A lone tyrosine stood out in the site bound by this antibody Fv, on a helix beside two valines and surrounded by charged side chains. The target was NADH dehydrogenase [ubiquinone] 1 alpha subcomplex subunit 2, an accessory subunit of mitochondrial complex I. Every structure and every shift in binding described here came from computation, not measurement.

Target sequence: MAAAVVRGLGSALAKNLREIRIHVCQTSAASKGTRDFVEQHYVDLKRANADFPILVRECSGVEARLWARYDLGKERSVSLDNMSVDQVAQSLHTLVQAKP

Starting design: VH: QVQLVQSGAEVKKPGASVKVSCKASGYTSSIFLISWVRQAPGQGIEWMGWITLKSGLTNYAQKVQGRVTMTTDRSTSTAYMDLRSLRSDDTAVYYCARSFRFPKGGGITASSMQVWGQGTTVTVSS VL: DVVMTQSPLSLPVTLGQPASISCRSSQSLLDSDGDTRLNWFQQRPGQSPRRLIYKVSNQSSGVPDRFSGSGSGTDFTLKISRVEAEDVGFYYCMQNLPTPYTFGGGTKVEIK

Computed backbone of the complex, before any changes:
């Protein structure tokens, strides 16, 4: 499911977004799905969107969170705490399609 | 787009040094690191170490400790592996491979090597 | 250092038949997250290594479904369900838990 979601996004991140940021704790159980998503899918996502900023920020104790930056400095975020890899992928898809 | 391009083949004499480059085009995130491995003719694969692209932190295999220096040039997204005091048993194909520091554990944890350079043949002969 | 022992060293196979490669580590590869850090690489003649499998059983992107990984603890297996001509080459297991990261000695797969 997550692999299909990432394939479906293809090279389209820059159409609607200017940047994504992923905040993640290195050790917490709540961030495990986010850590796994980065390990499993970051390379394919970056290959398809080579010039698009995909930032991964690790900090002890941080809530796992996905940030999207749109035009005019507008931002949205969603908590990734306790999400599975598939739920993280779906959250990314939802943010790519949002219109803030 | 995510490509690792290595410098060309080298022929060296024992005692010389070699510096292999690895350009990591298409990577902009600070979490990337480059692993270096080598493969002697007809032999298996030996890990030499890694370097983080942004901060330049290194981890060297004990077998090459003291003879290897890994560096980066952030302006060109290029990693370098400098191996000194070459011996005939350093004859190998040298590969760079991209891993990234993924957020796990208390230190630096590298993903397994998914993206590989084309290899650089280094021949050390008298 | 973690020693990775592969068997067999040479594996002649018939096209369309299954193949199985074993790898044993000298210690557990289980990390603090409960993931097992065992990987499989393919190296076709004259090419760079290519990652097939990571964390025991996860297929890398673009890897055919006929490749599968299994195992736990210190014993791991790569299976090819139906060998094709393009599968000729060397296969290596590799651990990325403690440094130095270490590879098995390799298994040569060839068509008989």
């Amino acid at each position: 499911m997550a692999a299909a979601v990432v394939r479906g996004l293809g090279s389209a991140l820059a159409k609607n977004l200017r940047e994504i940021r992923i905040h993640v704790c290195q050790t917490s159980a709540a961030s495990k799905g986010t850590r796994d998503f980065v390990e499993q899918h970051y390379v394919d996502l970056k290959r398809a969107n080579a010039d698009f900023p995909i930032l991964v920020r690790e900090c002890s104790g941080v809530e796992a969170r996905l940030w999207a930056r749109y035009d005019l400095g507008k931002e949205r975020s969603v908590s990734l705490d306790n999400m599975s890899v598939d739920q993280v992928a779906q959250s990314l898809h939802t943010l790519v399609q949002a219109k803030p | 787009q995510v490509q690792l391009v290595q410098s060309g083949a080298e022929v060296k004499k024992p005692g010389a040094s070699v510096k292999v480059s690895c350009k990591a085009s298409g990577y902009t995130s600070s979490i990337f690191l480059i692993s270096w491995v080598r493969q002697a003719p007809g032999q298996g694969i030996e890990w030499m170490g890694w370097i983080t692209l942004k901060s330049g932190l290194t981890n060297y295999a004990q077998k090459v400790q003291g003879r290897v220096t890994m560096t980066t040039d952030r302006s060109t997204s290029t990693a370098y592996m400098d191996l000194r005091s070459l011996r005939s048993d350093d004859t190998a194909v040298y590969y760079c491979a991209r891993s990234f520091r993924f957020p796990k554990g208390g230190g630096i944890t590298a993903s397994s090597m998914q993206v590989w350079g084309q290899g650089t043949t280094v021949t050390v002969s008298s | 250092d973690v020693v990775m022992t592969q068997s067999p060293l040479s594996l002649p196979v018939t096209l369309g038949q299954p193949a199985s490669i074993s790898c044993r580590s000298s210690q557990s590869l289980l990390d603090s997250d409960g993931d097992t850090r065992l990987n499989w690489f393919q190296q076709r003649p004259g090419q760079s290594p290519r990652r097939l499998i990571y964390k025991v059983s996860n297929q890398s992107s673009g890897v055919p479904d006929r490749f599968s990984g299994s195992g736990s603890g210190t014993d791991f297996t790569l299976k090819i369900s139906r060998v094709e001509a393009e599968d000729v080459g060397f296969y290596y297991c590799m651990q990325n838990l403690p440094t130095p990261y270490t590879f098995g000695g390799g298994t040569k797969v060839e068509i008989k």

Binder residues carry H: or L: for the heavy or light chain and are numbered sequentially along each, while target residues have no prefix. At the start, H:Phe32 lay against that tyrosine, Tyr42, and H:Phe100 covered Val38, Glu39 and Val43. The light chain formed salt bridges with Lys32, Arg35, Asp36 and Glu39.

## Mutant 1: two aromatics and a serine

H:Phe32 to Ile, L:Tyr54 to Phe and L:Ser61 to Asn yielded a binder predicted to grip the target about as firmly as the starting design. In CDR-H1, the isoleucine lost the contact with Tyr42. The light-chain replacements kept their old partners, with L:Phe54 resting on Gln40 and L:Asn61 hydrogen bonding to Asp44 while also packing against it. A loss and a gain may have cancelled, but none of the three was tested alone, and none was kept.

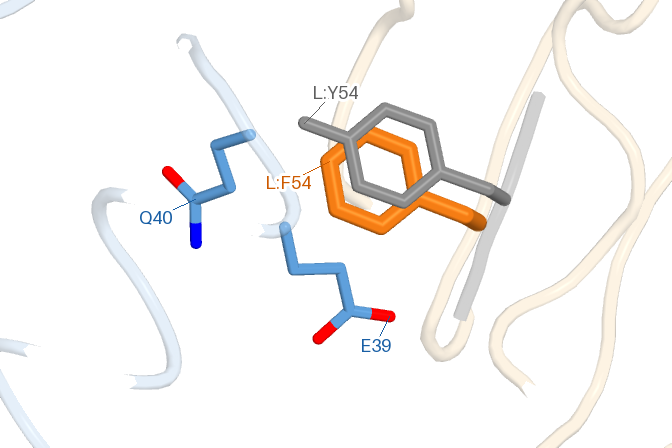
L:Tyr54 to Phe near Glu39 and Gln40, with the old side chain in gray, the new one in orange and target residues in blue. In every panel, a dashed line is a polar contact in that particular model; the text counts only contacts that most of the models share.

## Mutant 2: three positions in CDR-H3

Upon mutation of H:Phe102 to Arg, H:Pro103 to Lys and H:Ser111 to Thr, the complex was predicted to form more readily. The phenylalanine had leaned on Glu39, whereas the arginine lay along Arg35 and hydrogen bonded to its backbone despite their like charges. The lysine gave up the proline's broad packing and only grazed Gln26 and Thr27, while the threonine picked up Glu39. The credit could not be divided here, and all three entered the best design so far.

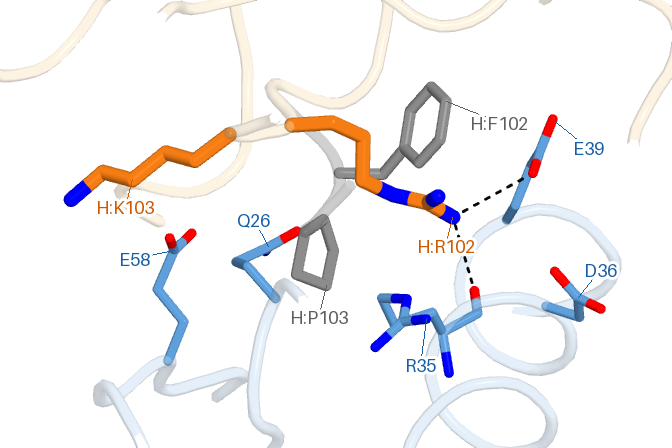
H:Pro103 to Lys and H:Phe102 to Arg near Gln26, Arg35, Glu39 and Glu58, with the old binder superposed on the new pose.

## Mutant 3: an aspartate in CDR-H1

Against the best design so far, the H:Thr28 to Asp mutant won on predicted affinity. The threonine had made no lasting contact. The aspartate hydrogen bonded to the backbone of Val56, in a target strand, and its own backbone bonded to Tyr42. Nearby, H:Ile31 gained packing on Tyr42, and H:Phe100 replaced H:Val115 against Val43. A carboxylate is a good acceptor for an exposed backbone amide, so it probably anchored the loop. The mutation was kept.

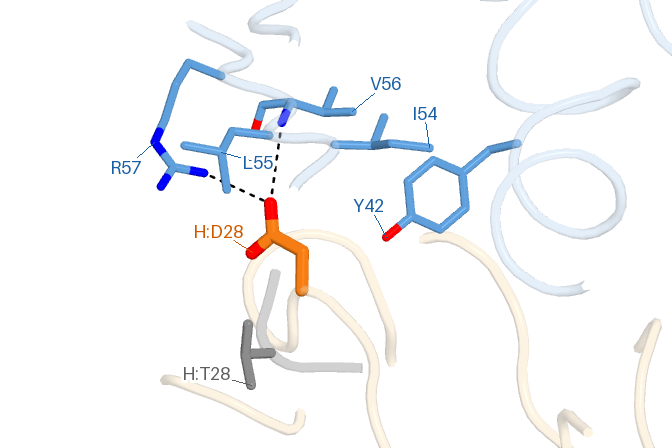
H:Thr28 to Asp beside Tyr42 and the strand from Ile54 to Arg57.

## Mutant 4: a leucine in CDR-H1

On this prediction, H:Phe32 to Leu made binding much weaker. The leucine no longer held Tyr42, H:Asp28 and H:Ile31 also lost that residue, and H:Phe100 came off Val43. A new bond from H:Ser30 to the Val56 backbone did not compensate. The ring seemed to support the whole arrangement around the tyrosine. That role may have depended on context, since isoleucine had been tolerated alongside two other mutations before H:Asp28 arrived. The phenylalanine stayed.

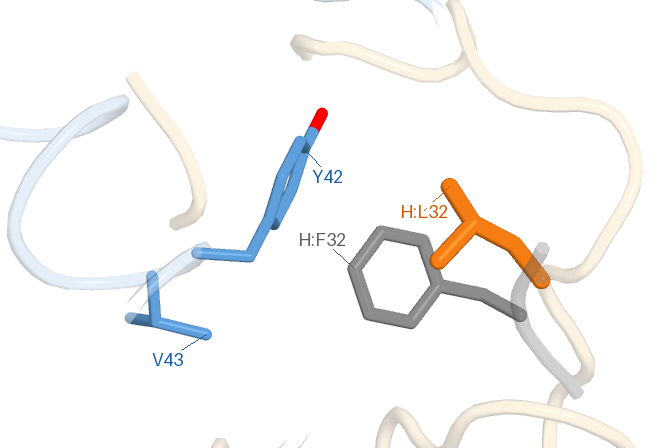
H:Phe32 to Leu beside Tyr42 and Val43.

## Mutant 5: CDR-H3 and CDR-L3

H:Arg102 to Phe, H:Lys103 to Pro and L:Tyr101 to Phe sent predicted binding down relative to the best design so far. The restored phenylalanine lost the bond to the Arg35 backbone and only brushed Glu39, although the proline packed on Gln26, Arg35 and Glu58 and made its own backbone bond to Arg35. Neither residue at L:101 had a steady partner. H:Asp28 and H:Ile31 again lost Tyr42, suggesting that CDR-H3 influenced how CDR-H1 sat. All three mutations were dropped.

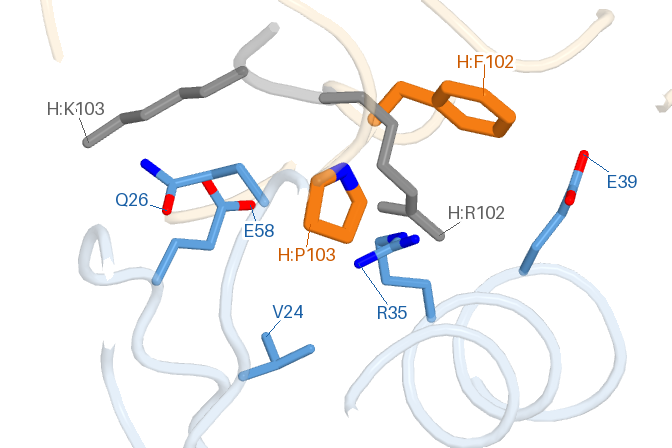
H:Lys103 to Pro and H:Arg102 to Phe near Gln26, Arg35, Glu39 and Glu58, with the old binder superposed on the new pose.

## Mutant 6: CDR-H1 and CDR-H3

H:Ser30 to Glu, H:Phe100 to Val and H:Lys103 to Ser gave a binder expected to grip the target far less firmly. H:Phe100 had spanned Val38, Glu39, Tyr42 and Val43, but its replacement scarcely reached the two valines. H:Glu30 skimmed Val56 as the serine had, and H:Ser103 kept Gln26 and added a hydrogen bond to Glu58. Uncovering the hydrophobic patch was the likeliest cause, though no single mutant confirmed it, and the set was discarded.

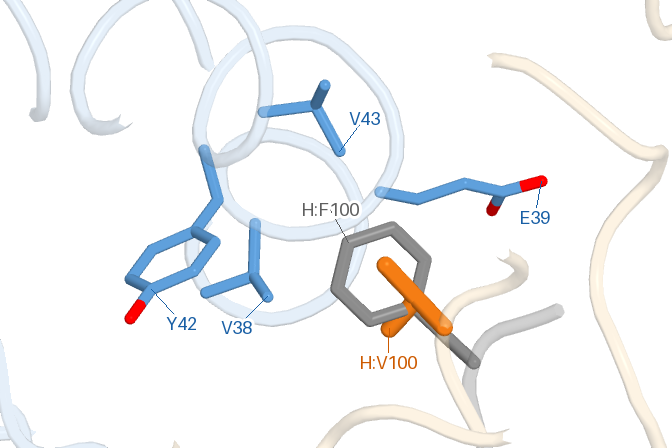
H:Phe100 to Val facing Val38, Glu39, Tyr42 and Val43.

## Mutant 7: a leucine in CDR-H3

With H:Lys104 to Leu, the modelled complex formed more readily. Neither side chain touched the target consistently, and the only new contact was between neighbouring H:Lys103 and Thr27, so the contacts explained little. Removing one of four consecutive positive charges may have helped the loop settle. This became the best design so far.

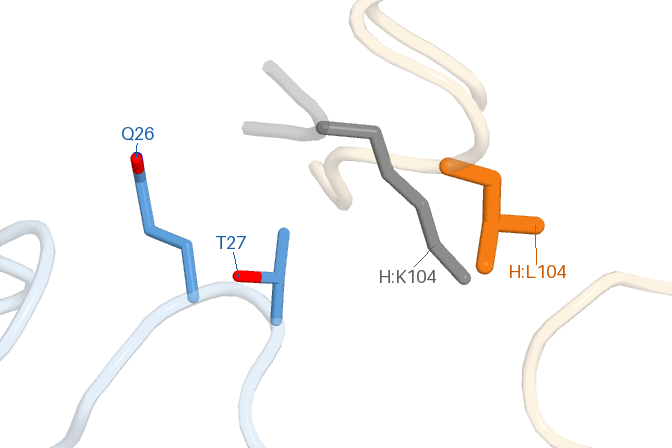
H:Lys104 to Leu, shown with Gln26 and Thr27.

## Mutant 8: CDR-H1 and CDR-L1

The mutant combining H:Tyr27 to Phe, H:Ser30 to Ala and L:Asp35 to Glu lost heavily on predicted affinity. The ring at H:27 moved from Lys46 to Tyr42 and Val43. The alanine remained at the fringe of Val56 and Arg57, and the glutamate preserved the salt bridge to Lys32. Meanwhile, CDR-H3 lost packing from H:Phe100 to Val43, H:Lys103 to Thr27 and H:Thr111 to Glu39. The relocated ring may have crowded H:Phe100, but no one mutation could be blamed, and none was retained.

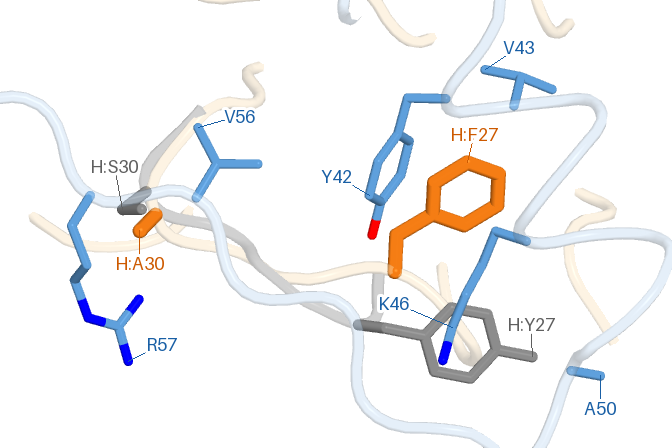
H:Tyr27 to Phe and H:Ser30 to Ala near Tyr42, Val43, Lys46, Val56 and Arg57.

## Mutant 9: a framework lysine

By this prediction, L:Tyr54 to Lys made binding weaker. The tyrosine had rested on Gln40, whereas the lysine turned to Glu39 and formed a salt bridge. Glu39 already had a partner in L:Lys55, so a second lysine probably added little. Across the interface, H:Asp28 lost both its bond to the Val56 backbone and the salt bridge it had by then made with Arg57. The tyrosine was left in place.

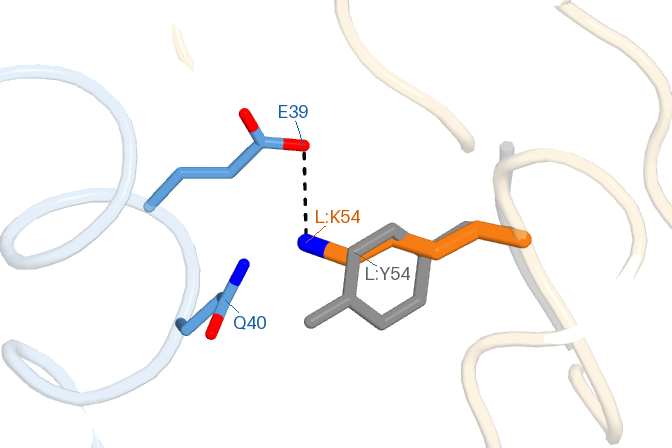
L:Tyr54 to Lys beside Glu39 and Gln40.

## Mutant 10: a lysine in CDR-H1

H:Ile31 to Lys took computed binding sharply down from the best design so far. The isoleucine had bridged Tyr42 and Val56, but the lysine kept only Val56, and H:Asp28 again let go of Val56 and Arg57. A flexible, positive side chain was presumably a poor substitute for a branched hydrophobe here, particularly with Arg57 nearby. It was not carried forward.

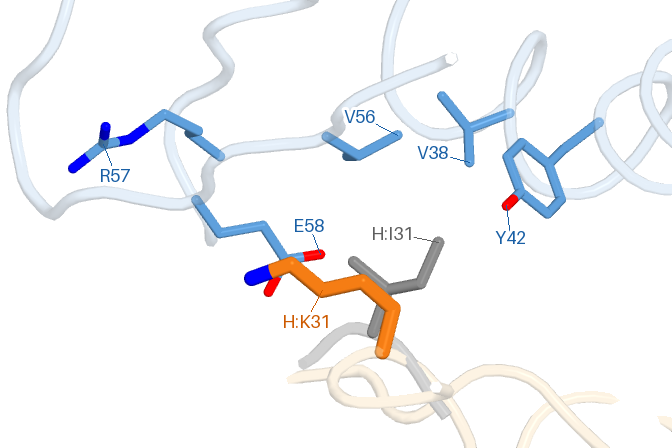
H:Ile31 to Lys among Val38, Tyr42, Val56, Arg57 and Glu58.

## Mutant 11: a glutamine in CDR-L3

L:Pro98 to Gln produced a binder predicted to hold the target about as firmly as the best design so far. Neither residue had a stable contact with the target, which fitted the outcome, and the proline remained.

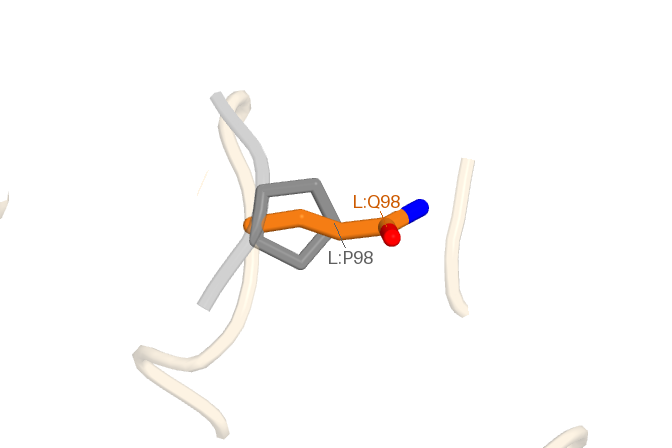
L:Pro98 to Gln, with no target residue near enough to be drawn.

## Mutant 12: a longer acid in CDR-L1

Upon mutation of L:Asp33 to Glu, the complex was expected to form about as readily. Both acids packed against Lys32 and paired with Arg35, although the longer one also approached the like charge of Asp36. The salt bridge apparently tolerated either length, and the aspartate was retained.

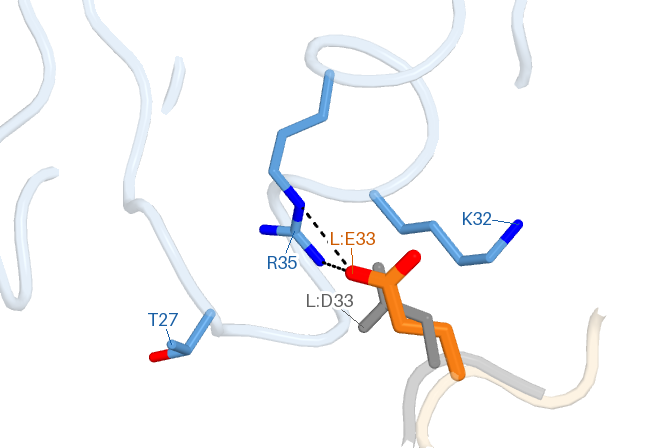
L:Asp33 to Glu near Thr27, Lys32 and Arg35.

## Mutant 13: a proline in CDR-H3

Compared with the best design so far, the H:Lys103 to Pro mutant lost on predicted affinity. The lysine had lain against both Gln26 and Thr27, while the proline reached only Gln26. Shorter reach or a stiffer backbone could have been responsible. This single reversion showed that the lysine contributed in its own right in this loop, and it stayed.

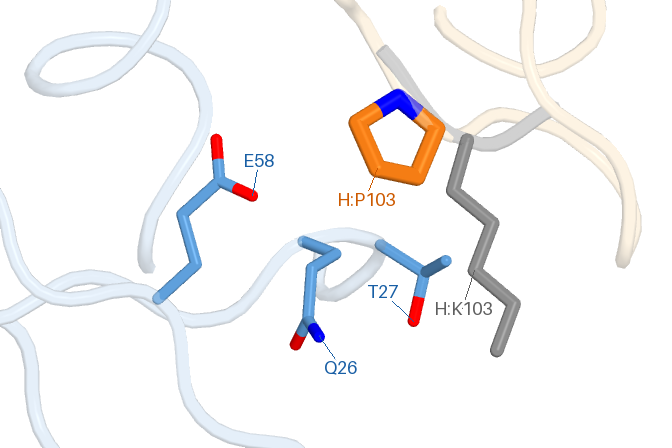
H:Lys103 to Pro near Gln26, Thr27 and Glu58.

## Mutant 14: three heavy-chain positions

In the model, H:Leu33 to Val, H:Arg102 to Phe and H:Lys103 to Arg made binding far weaker. H:Arg102 had been linking the Arg35 backbone to Glu58 through a hydrogen bond and a salt bridge, and the phenylalanine offered only packing on Arg35 and Val38. H:Arg103 kept Gln26 but not Thr27, and H:33 made no steady contact either way. H:Asp28 also lost the strand and H:Ile31 lost Tyr42. Together with mutant 5, this suggested a preference for arginine at H:102, though that change was never isolated. Nothing was kept.

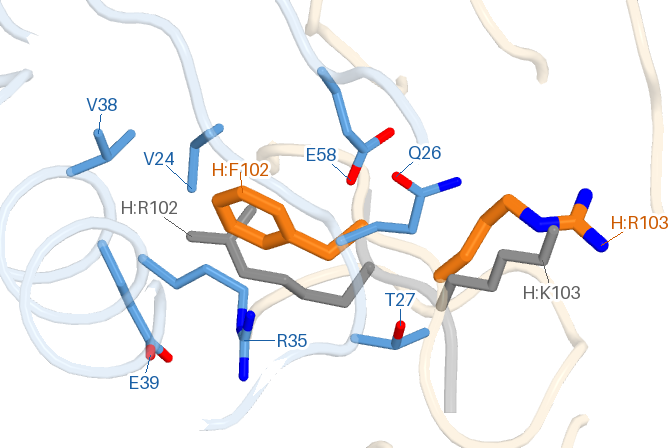
H:Arg102 to Phe and H:Lys103 to Arg near Gln26, Thr27, Arg35, Val38 and Glu58.

## Mutant 15: two acids and a ring

H:Asp28 to Ile, H:Phe32 to Leu and L:Asp35 to Ala drove predicted binding far below that of the best design so far. The mutant could not be placed reliably on the target, so its contacts were unknown. The replaced residues had held Val56 and Arg57, Tyr42, and Lys32, respectively. The leucine had already been very costly alone, and removing both acids may have added to the damage. These mutations were also dropped.

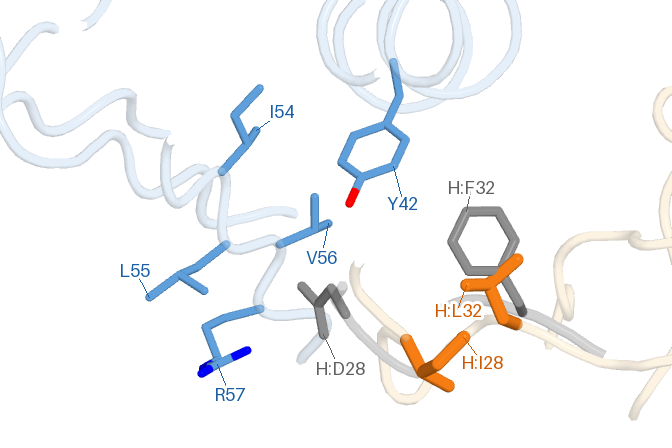
H:Asp28 to Ile and H:Phe32 to Leu near Tyr42, Val56 and Arg57, with the mutant superposed on the earlier design's pose.

## The final design and what the target favored

The best design overall was mutant 7, carrying H:Thr28 to Asp, H:Phe102 to Arg, H:Pro103 to Lys, H:Lys104 to Leu and H:Ser111 to Thr, with the light chain unchanged. It was predicted to bind far better than the start, through a confidently modelled interface.

Final design: VH: QVQLVQSGAEVKKPGASVKVSCKASGYDSSIFLISWVRQAPGQGIEWMGWITLKSGLTNYAQKVQGRVTMTTDRSTSTAYMDLRSLRSDDTAVYYCARSFRRKLGGGITATSMQVWGQGTTVTVSS VL: DVVMTQSPLSLPVTLGQPASISCRSSQSLLDSDGDTRLNWFQQRPGQSPRRLIYKVSNQSSGVPDRFSGSGSGTDFTLKISRVEAEDVGFYYCMQNLPTPYTFGGGTKVEIK

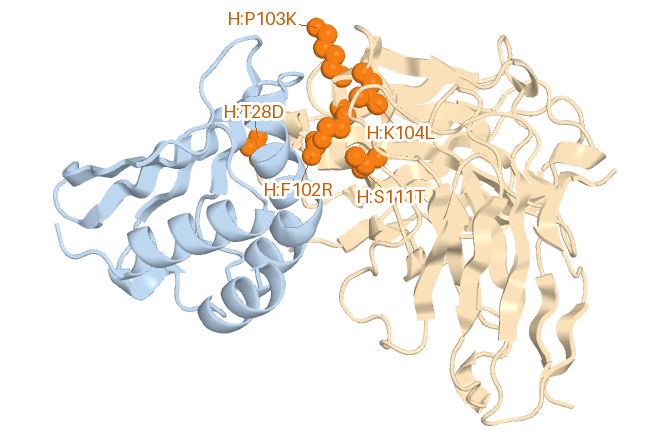
The final complex, with the target in pale blue, the binder in pale orange and side chains that differ from the start as orange spheres.

The predictions favored a hydrophobic centre around Tyr42, with large rings at H:32 and H:100 and a branched hydrophobe at H:31. Beside it they favored polar anchors: aspartate at H:28 for the Val56 backbone and Arg57, and probably arginine at H:102 for the Arg35 backbone and Glu58. Lysine did better than proline at H:103, and leucine better than lysine at H:104. The light chain matched the charged helix, with acids at L:33 and L:35 facing Arg35 and Lys32, L:Lys55 facing Asp36 and Glu39, and a ring at L:54 on Gln40.

The predictions argued against shrinking the central rings, placing lysine at H:31 or L:54, and trusting a new contact in isolation. Mutants that gained a local bond while loosening CDR-H1 from Tyr42 or the Val56 strand were still predicted to bind less well.